# Fitting a helical minibinder to a primase/polymerase domain

The surface covered by the binder combines short strands, rich in hydrophobic side chains, with neighbouring loops and an alanine-rich stretch near the start of the chain. It belongs to a DNA primase/polymerase bifunctional N-terminal domain-containing protein from Actinomycetes. The binder has 75 residues and three helices.

Target sequence: MDWLAAAAAVGPTGLLLVPAGRRWDVLLAPGHLGHRTLAVLSRMPGRARPGPVYADFGDEHVGFLVPVGTAARWVGTGLRGAGAGTWVALPHPDRPGSSGVRWLVPPDGSGALTEPVLFEPALHEAAAELFRTE

Starting binder: MTEEERKAKEAIREILDILTAAEPVVEKAGAEEFYDDVFELRRDESSVEGMLRAARKLRRKLDDLRNRLPPEEAQ

Predicted starting complex, target first:
Amino acid sequence: MDWLAAAAAVGPTGLLLVPAGRRWDVLLAPGHLGHRTLAVLSRMPGRARPGPVYADFGDEHVGFLVPVGTAARWVGTGLRGAGAGTWVALPHPDRPGSSGVRWLVPPDGSGALTEPVLFEPALHEAAAELFRTE
Amino acid sequence: MTEEERKAKEAIREILDILTAAEPVVEKAGAEEFYDDVFELRRDESSVEGMLRAARKLRRKLDDLRNRLPPEEAQ
């Protein structure tokens, strides 16, 4: 995958330093919201499948790999976008990260990404579920 | 989070900030060799301290590169 070929070094953390905005953007949700959003996406009927999803240090954030341009257009509450001009740290595709950064849904080599049209309702449902548990 | 994990997180954030700041400067200066030291981190850095040393080296290189550009291009 081209974005792995541009990756910078993996130290003792097992991480790849990769520029966003070339093949994908990242939407970063707070960890609890991100995990629930992934759960909602995973149970959606039909062929809706999440693209690659990772958890950041200490589950502070969950990152969803989404089409280029999504970060610039995103207005969802509580999320941050990383697009062109931003570098991110991703887990190595072949190993669980020893640093606590890890794939929840690893890339499968196809290049498929999480589609915003599926992500948006999943995020909304996840947020509603969190509200009911508080 | 362990102390070692906290130090690793800080080192990674510092490196990411440098890379993000460097991208437009490297493009304007045509200085793709800046990234050579980043790729060396793959092979040589076995510790958080090593990563922090690499980050300081990258910062110095970025500062040197900025000093060679007109201020409006160096941001």

All structures and binding outcomes here are computed, and none comes from an experiment. Each candidate makes one or more replacements in the running best, initially the starting binder, and is compared with it.

## The first two helices against the strands and loops

What happens when the binder's first helix changes from glutamate 5 to asparagine and from lysine 9 to isoleucine?

Prediction: Computed binding goes down, and no reliable pose emerges. Glu5 only grazes target Ser98 and Ser99, whereas Lys9 rests on target Phe57 and forms a salt bridge with target Glu60. Isoleucine cannot pair with a charge, a plausible cost, though neither replacement is tested alone.

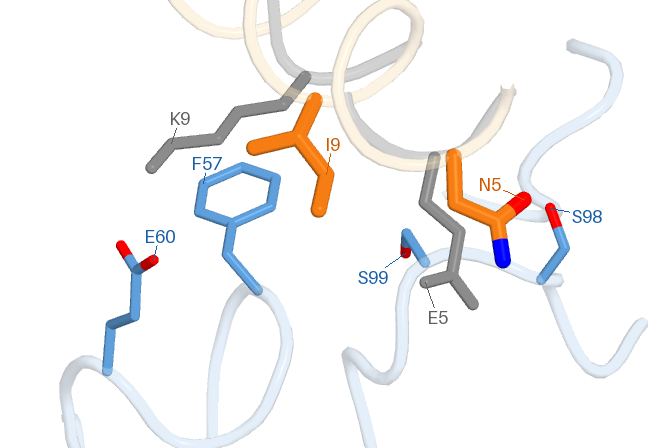
Lysine 9 to isoleucine and glutamate 5 to asparagine near target Phe57, Glu60, Ser98 and Ser99, with old side chains gray, new ones orange and target residues blue. These views use one predicted model apiece and draw its polar contacts as dashes; the text goes by what most predictions agree on, which may be fewer bonds.

How does glutamate 23 to glutamine, further along the same helix, compare?

Prediction: Predicted affinity is about the same, so the starting binder stays. Glu23 lies at the fringe of target Pro19, Arg22 and Gly85 to Trp87. Glutamine settles against Gly85 and hydrogen bonds to Trp87 without evident gain, suggesting that the negative charge is dispensable.

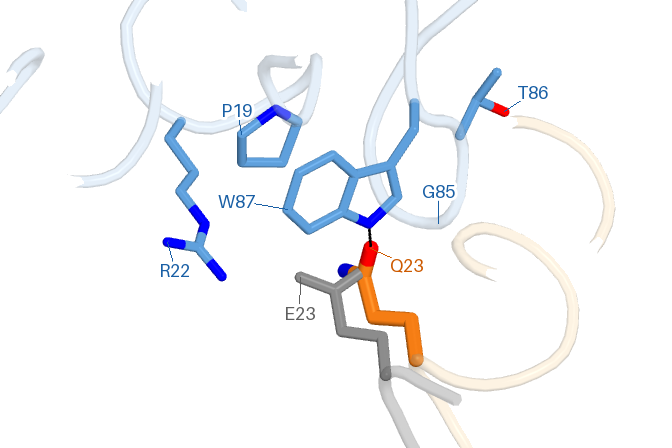
Glutamate 23 to glutamine beside target Arg22, Gly85 and Trp87.

What does phenylalanine 39 to glutamate do in the second helix?

Prediction: Computed binding holds roughly level, and the replacement is not kept. Phe39 leans on target Ala8, while glutamate finds no lasting partner. Binder Arg13 also comes near the like-charged target Arg80. The ring's contact with a small alanine apparently contributes little.

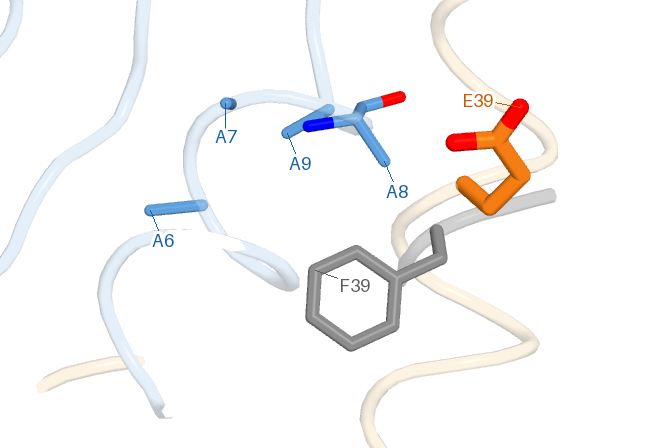
Phenylalanine 39 to glutamate beside target Ala6 to Ala9.

What follows from leucine 19 to isoleucine in the first helix?

Prediction: This candidate is predicted to bind worse. Leu19 fits against target Leu17 and Trp87, and with isoleucine the model cannot place the binder confidently. Isoleucine is equally hydrophobic but branches nearer the backbone, so shape probably matters here.

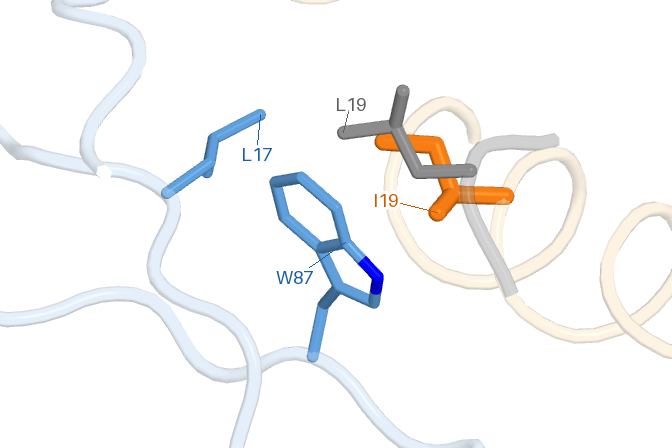
Leucine 19 to isoleucine with target Leu17 and Trp87.

What is the joint effect of leucine 16 to glutamine, threonine 20 to leucine and arginine 42 to methionine?

Prediction: Predicted affinity is lower, with no dependable pose. In the running best, Leu16 covers target Leu17, Trp87, Val88 and Ala89, Thr20 hydrogen bonds to the Trp87 backbone, and Arg42 lies on target Ala8 and Ala9. A polar amide may suit that hydrophobic patch poorly, and leucine lacks threonine's hydroxyl, but the effects cannot be separated.

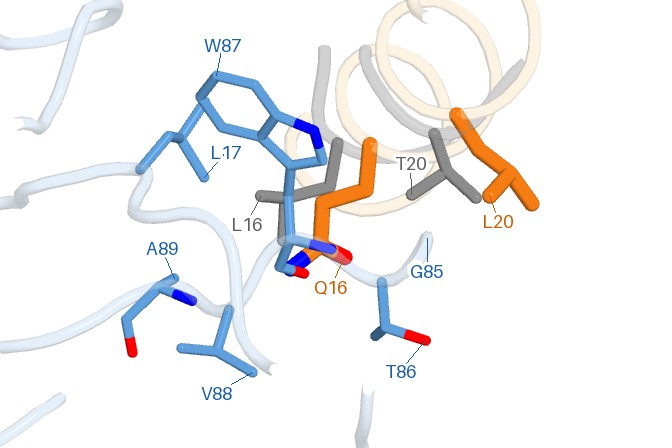
Leucine 16 to glutamine and threonine 20 to leucine against target Leu17 and Thr86 to Ala89.

How does the binder fare with glutamate 23 to isoleucine plus arginine 42 to lysine?

Prediction: The pair is predicted to weaken binding and leaves the pose uncertain. Isoleucine removes a polar group near target Trp87, while lysine keeps the charge but changes the shape beside target Ala8 and Ala9. The modest original contacts do not reveal which matters.

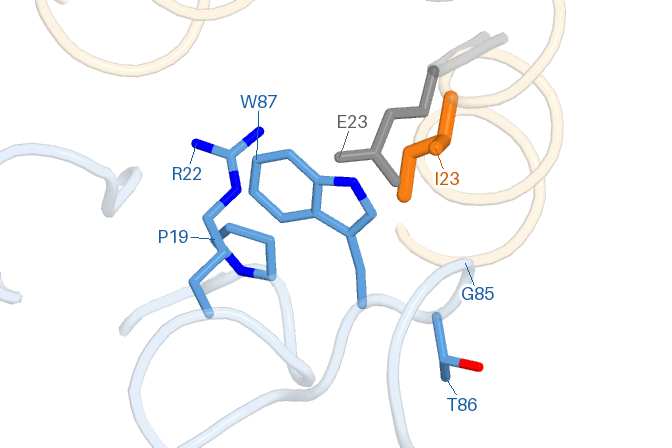
Glutamate 23 to isoleucine near target Pro19, Arg22 and Trp87.

What comes of combining glutamate 5 to tryptophan, isoleucine 12 to glutamate and phenylalanine 39 to methionine?

Prediction: Computed binding drops, and no convincing complex forms. Ile12 sits on target Leu15 and Phe57, where a carboxylate would be costly to shield from water. That is a reasonable suspect, although the added bulk near target Ser98 and Ser99 or the lost ring beside target Ala8 could contribute.

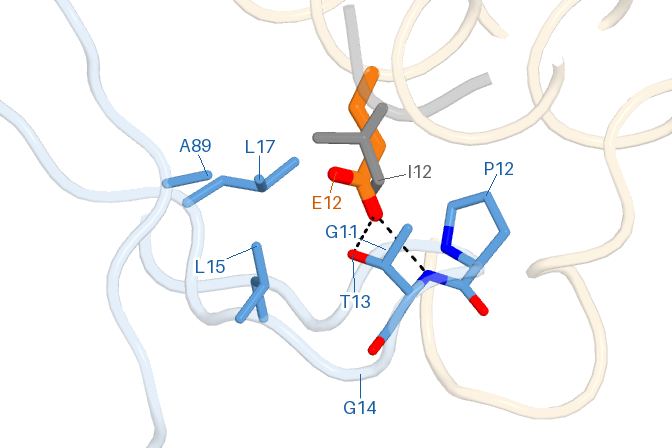
Isoleucine 12 to glutamate near target Leu15, Leu17 and Ala89.

What about leucine 19 to aspartate on its own?

Prediction: Predicted affinity is far lower, and the binder has no trustworthy placement. A short, charged side chain replaces the hydrocarbon against target Leu17 and Trp87. The loss exceeds that with isoleucine, suggesting that this site needs hydrophobic character as well as the proper shape.

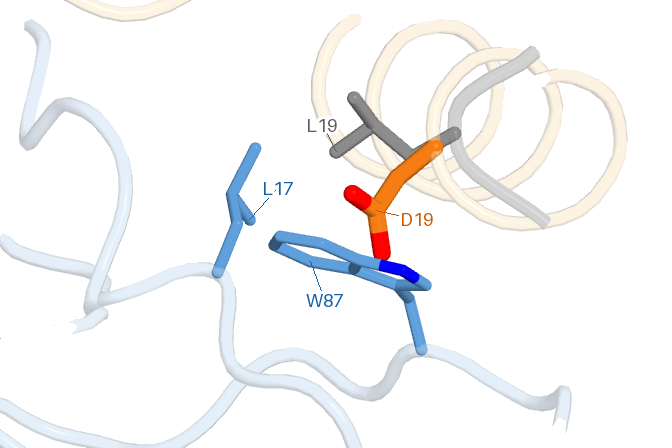
Leucine 19 to aspartate beside target Leu17 and Trp87, with the variant laid onto the earlier design's pose.

## Around target Leu15 and the alanine-rich stretch

What results from isoleucine 12 to serine together with valine 48 to tryptophan in the third helix?

Prediction: Computed binding is essentially unchanged, and neither replacement is carried forward. Serine only brushes target Leu15 and Phe57, and binder Met51 loses target Pro12. However, Trp48 reaches target Thr13 and Leu15, where valine has no steady contact, so gains and losses may cancel.

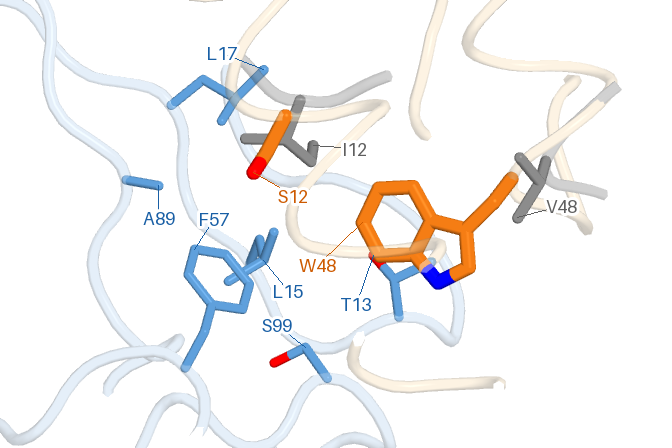
Isoleucine 12 to serine and valine 48 to tryptophan around target Thr13, Leu15 and Phe57.

How does isoleucine 12 to valine compare?

Prediction: The candidate is predicted to bind better and becomes the running best. Valine touches the same target residues, Leu15 and Phe57, so the contacts alone do not explain the gain. Being one carbon smaller, it may let the helix sit more comfortably while keeping a hydrophobic contact.

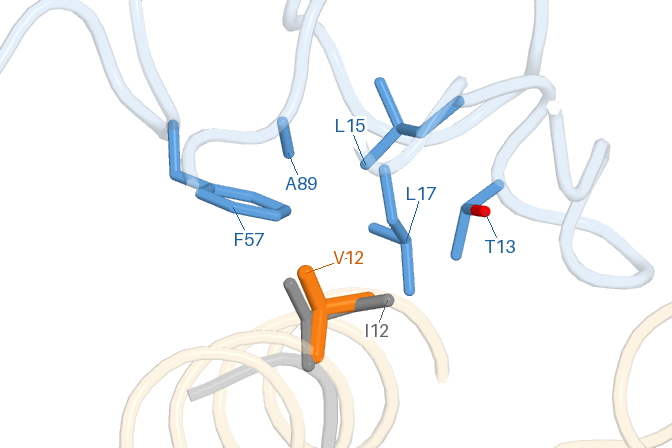
Isoleucine 12 to valine near target Leu15, Leu17 and Phe57.

With Val12 in place, what does phenylalanine 39 to arginine do?

Prediction: Predicted affinity hardly moves, and the running best is retained. Phe39, now resting on target Ala6, gives way to an arginine with no consistent contact, while binder Ile15 picks up target Leu17. As with glutamate, the ring seems expendable.

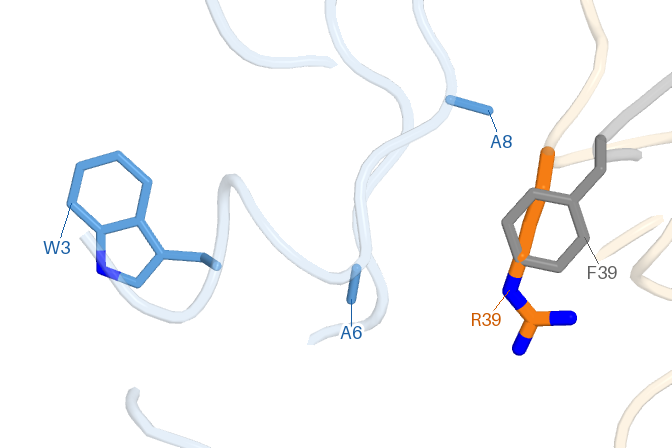
Phenylalanine 39 to arginine near target Trp3, Ala6 and Ala8.

What is the effect of serine 47 to threonine, in the loop before the third helix?

Prediction: Computed binding goes down, so Ser47 stays. Both side chains merely skim target Pro12, leaving the loss unexplained by contacts. Threonine's extra methyl group might disturb the shape of the loop.

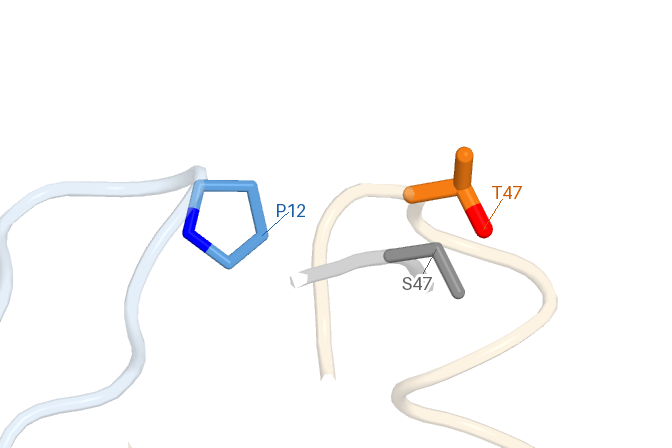
Serine 47 to threonine beside target Pro12.

What happens when tyrosine 35 to phenylalanine accompanies phenylalanine 39 to arginine in the second helix?

Prediction: The pair is predicted to strengthen binding, and both enter the running best. Phe35 lies against target Trp87 as tyrosine does, while Arg39 again gives up target Ala6. Since arginine alone makes little difference, the gain points to position 35, at least in this combination. A ring without a hydroxyl may be easier to bury against tryptophan.

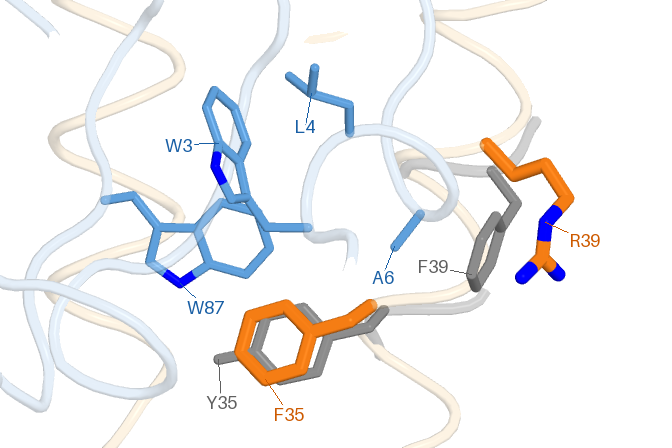
Tyrosine 35 to phenylalanine and phenylalanine 39 to arginine, with target Trp87, Trp3 and Ala6.

## The rim near target Trp87 and the glycine loop

How do methionine 1 to leucine and glutamate 23 to lysine affect the running best?

Prediction: Predicted affinity is much lower. Position 1 stays peripheral, shifting from target Gly58 and Glu60 to Phe57 and Gly58. Glu23 by now lies on target Gly85 and Trp87 and hydrogen bonds to the latter, but lysine keeps only Gly85. That loss, perhaps with repulsion from target Arg22, is the likelier cause, though it is not isolated.

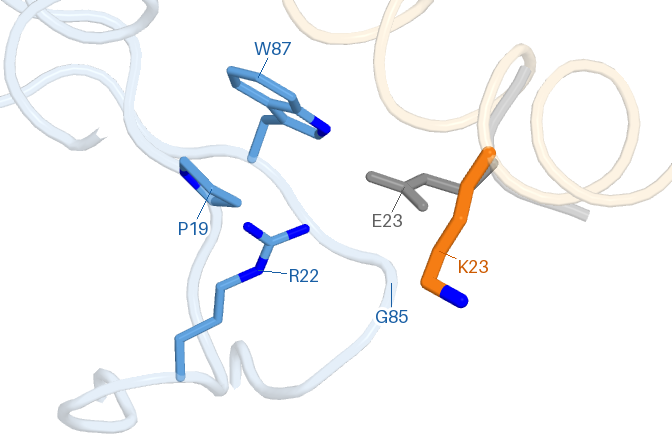
Glutamate 23 to lysine near target Arg22, Gly85 and Trp87.

What follows from valine 12 to isoleucine, phenylalanine 35 to tyrosine and arginine 39 to tyrosine together?

Prediction: Computed binding falls sharply, although the contacts change little. Position 12 still meets target Leu15 and Phe57, position 35 still meets target Trp87, position 39 remains unengaged, and binder Leu16 even gains target Ala89. The result fits the undoing of the earlier gains at 12 and 35, with Tyr39's share unknown.

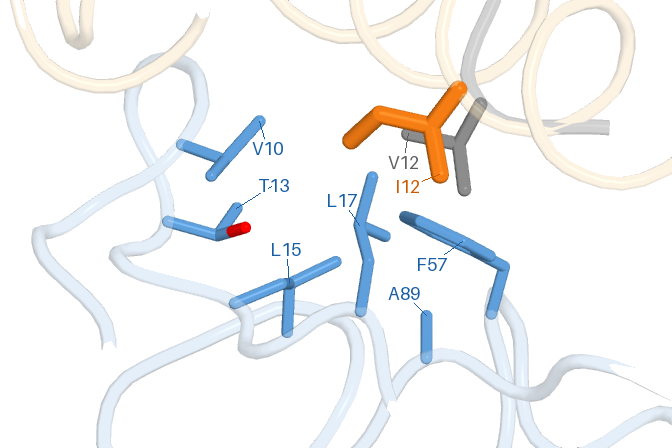
Valine 12 to isoleucine among target Leu15, Leu17 and Phe57.

What does glutamate 23 to proline do to the first helix's grip?

Prediction: The candidate is predicted to bind worse. Position 23 loses target Gly85 and Trp87, hydrogen bond included, and binder Phe35 also comes off Trp87. Proline lacks a polar side chain and a backbone NH, so it may both remove the bond and distort the helix.

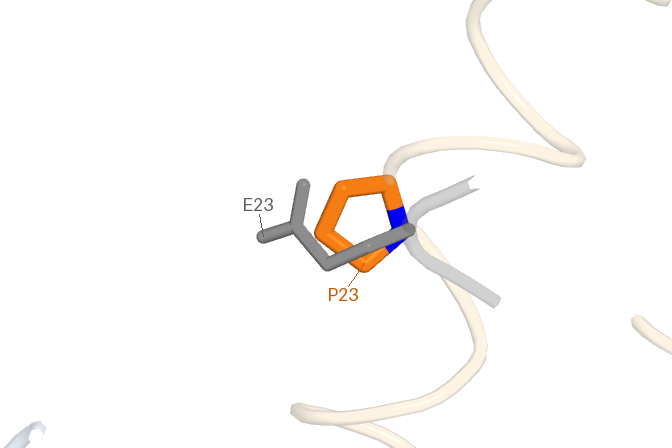
Glutamate 23 to proline, with the old binder laid onto the new pose and no target residue close enough to be drawn.

How does leucine 19 to isoleucine fare alongside arginine 42 to glutamate?

Prediction: Predicted affinity is lower. Position 42 moves from target Ala8 to Ala9 and Gly11 and gains a salt bridge with target Arg95. Ile19 still touches target Trp87, but binder Glu23 no longer rests on Gly85 or Trp87. Isoleucine 19 is unfavorable alone in the starting binder, so it may outweigh any benefit from the new charge pair.

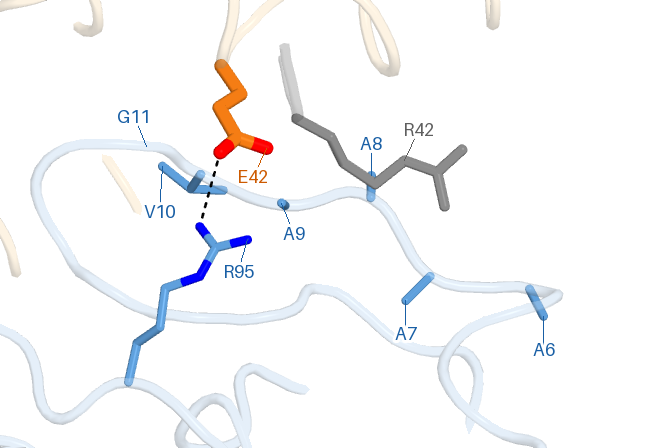
Arginine 42 to glutamate near target Ala8, Ala9, Gly11 and Arg95.

What is the combined effect of threonine 20 to aspartate, arginine 42 to leucine and serine 46 to aspartate?

Prediction: The candidate is predicted to bind far better and becomes the running best. Asp20 preserves threonine's contact with target Thr86 and its hydrogen bond to the Trp87 backbone. Leu42 trades target Ala8 for Val10, and its backbone hydrogen bonds to that of target Gly11. Asp46 sits against target Pro12, which serine only grazes.

Elsewhere, binder Met1 settles on target Phe57 and Gly58, and Arg39 hydrogen bonds to the backbone of target Ala6. A closer fit along the target's Val10 to Pro12 loop may explain the gain, but no single replacement can be credited.

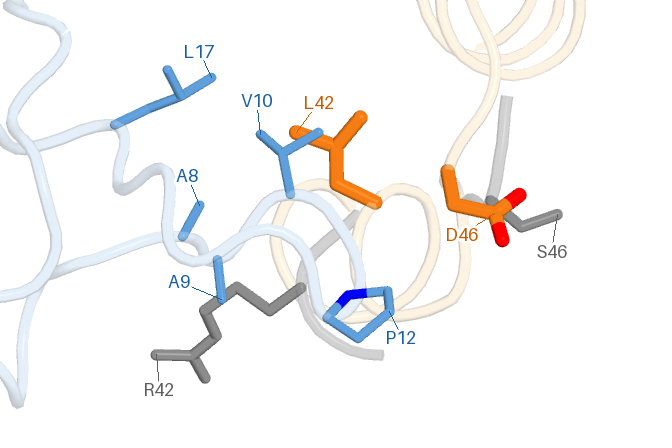
Arginine 42 to leucine and serine 46 to aspartate near target Ala8, Val10 and Pro12, with the old binder laid onto the new pose.

## The whole interface

The overall best design carries Val12, Asp20, Phe35, Arg39, Leu42 and Asp46. Its predicted affinity is far higher than the starting binder's, and its interface is modelled with confidence.

Final binder: MTEEERKAKEAVREILDILDAAEPVVEKAGAEEFFDDVRELLRDEDSVEGMLRAARKLRRKLDDLRNRLPPEEAQ

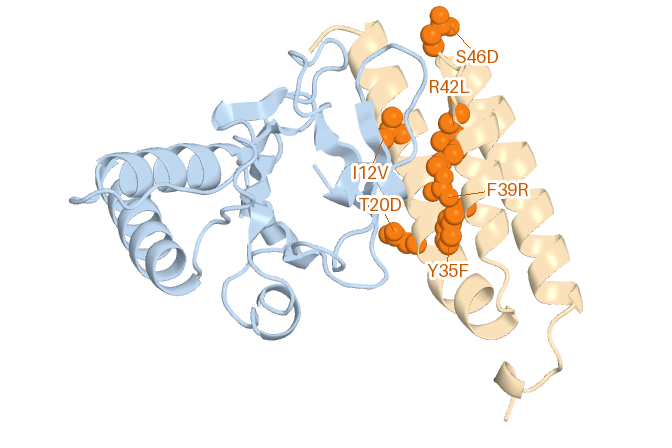
The final complex, with the target pale blue, the binder pale orange and side chains that differ from the start shown as orange spheres.

The predictions favor a hydrophobic first-helix face, with binder Val12 on target Leu15 and Phe57, Ile15 on target Leu17, and Leu16 and Leu19 across target Leu17 and Trp87. Fine shape counts, since valine is preferred to isoleucine at 12 and leucine to isoleucine at 19. Phenylalanine appears to suit Trp87 better than tyrosine at binder position 35.

Around this core, the favored designs keep polar partners: Lys9 for target Glu60, aspartate or threonine at 20 for the Trp87 backbone, and glutamate at 23 for Trp87, with glutamine tolerated there in the starting binder. Along the target loop, Leu42 and Met51 cover Val10, Asp46 meets Pro12, and the backbones of binder residues 42, 43 and 45 hydrogen bond to Gly11. Position 39 accepts either charge.

The predictions argue most directly against aspartate or isoleucine at 19, proline at 23 and threonine at 47. Glutamate at 12, glutamine at 16, lysine at 23 and loss of Lys9 also look risky, though each is seen only alongside other replacements.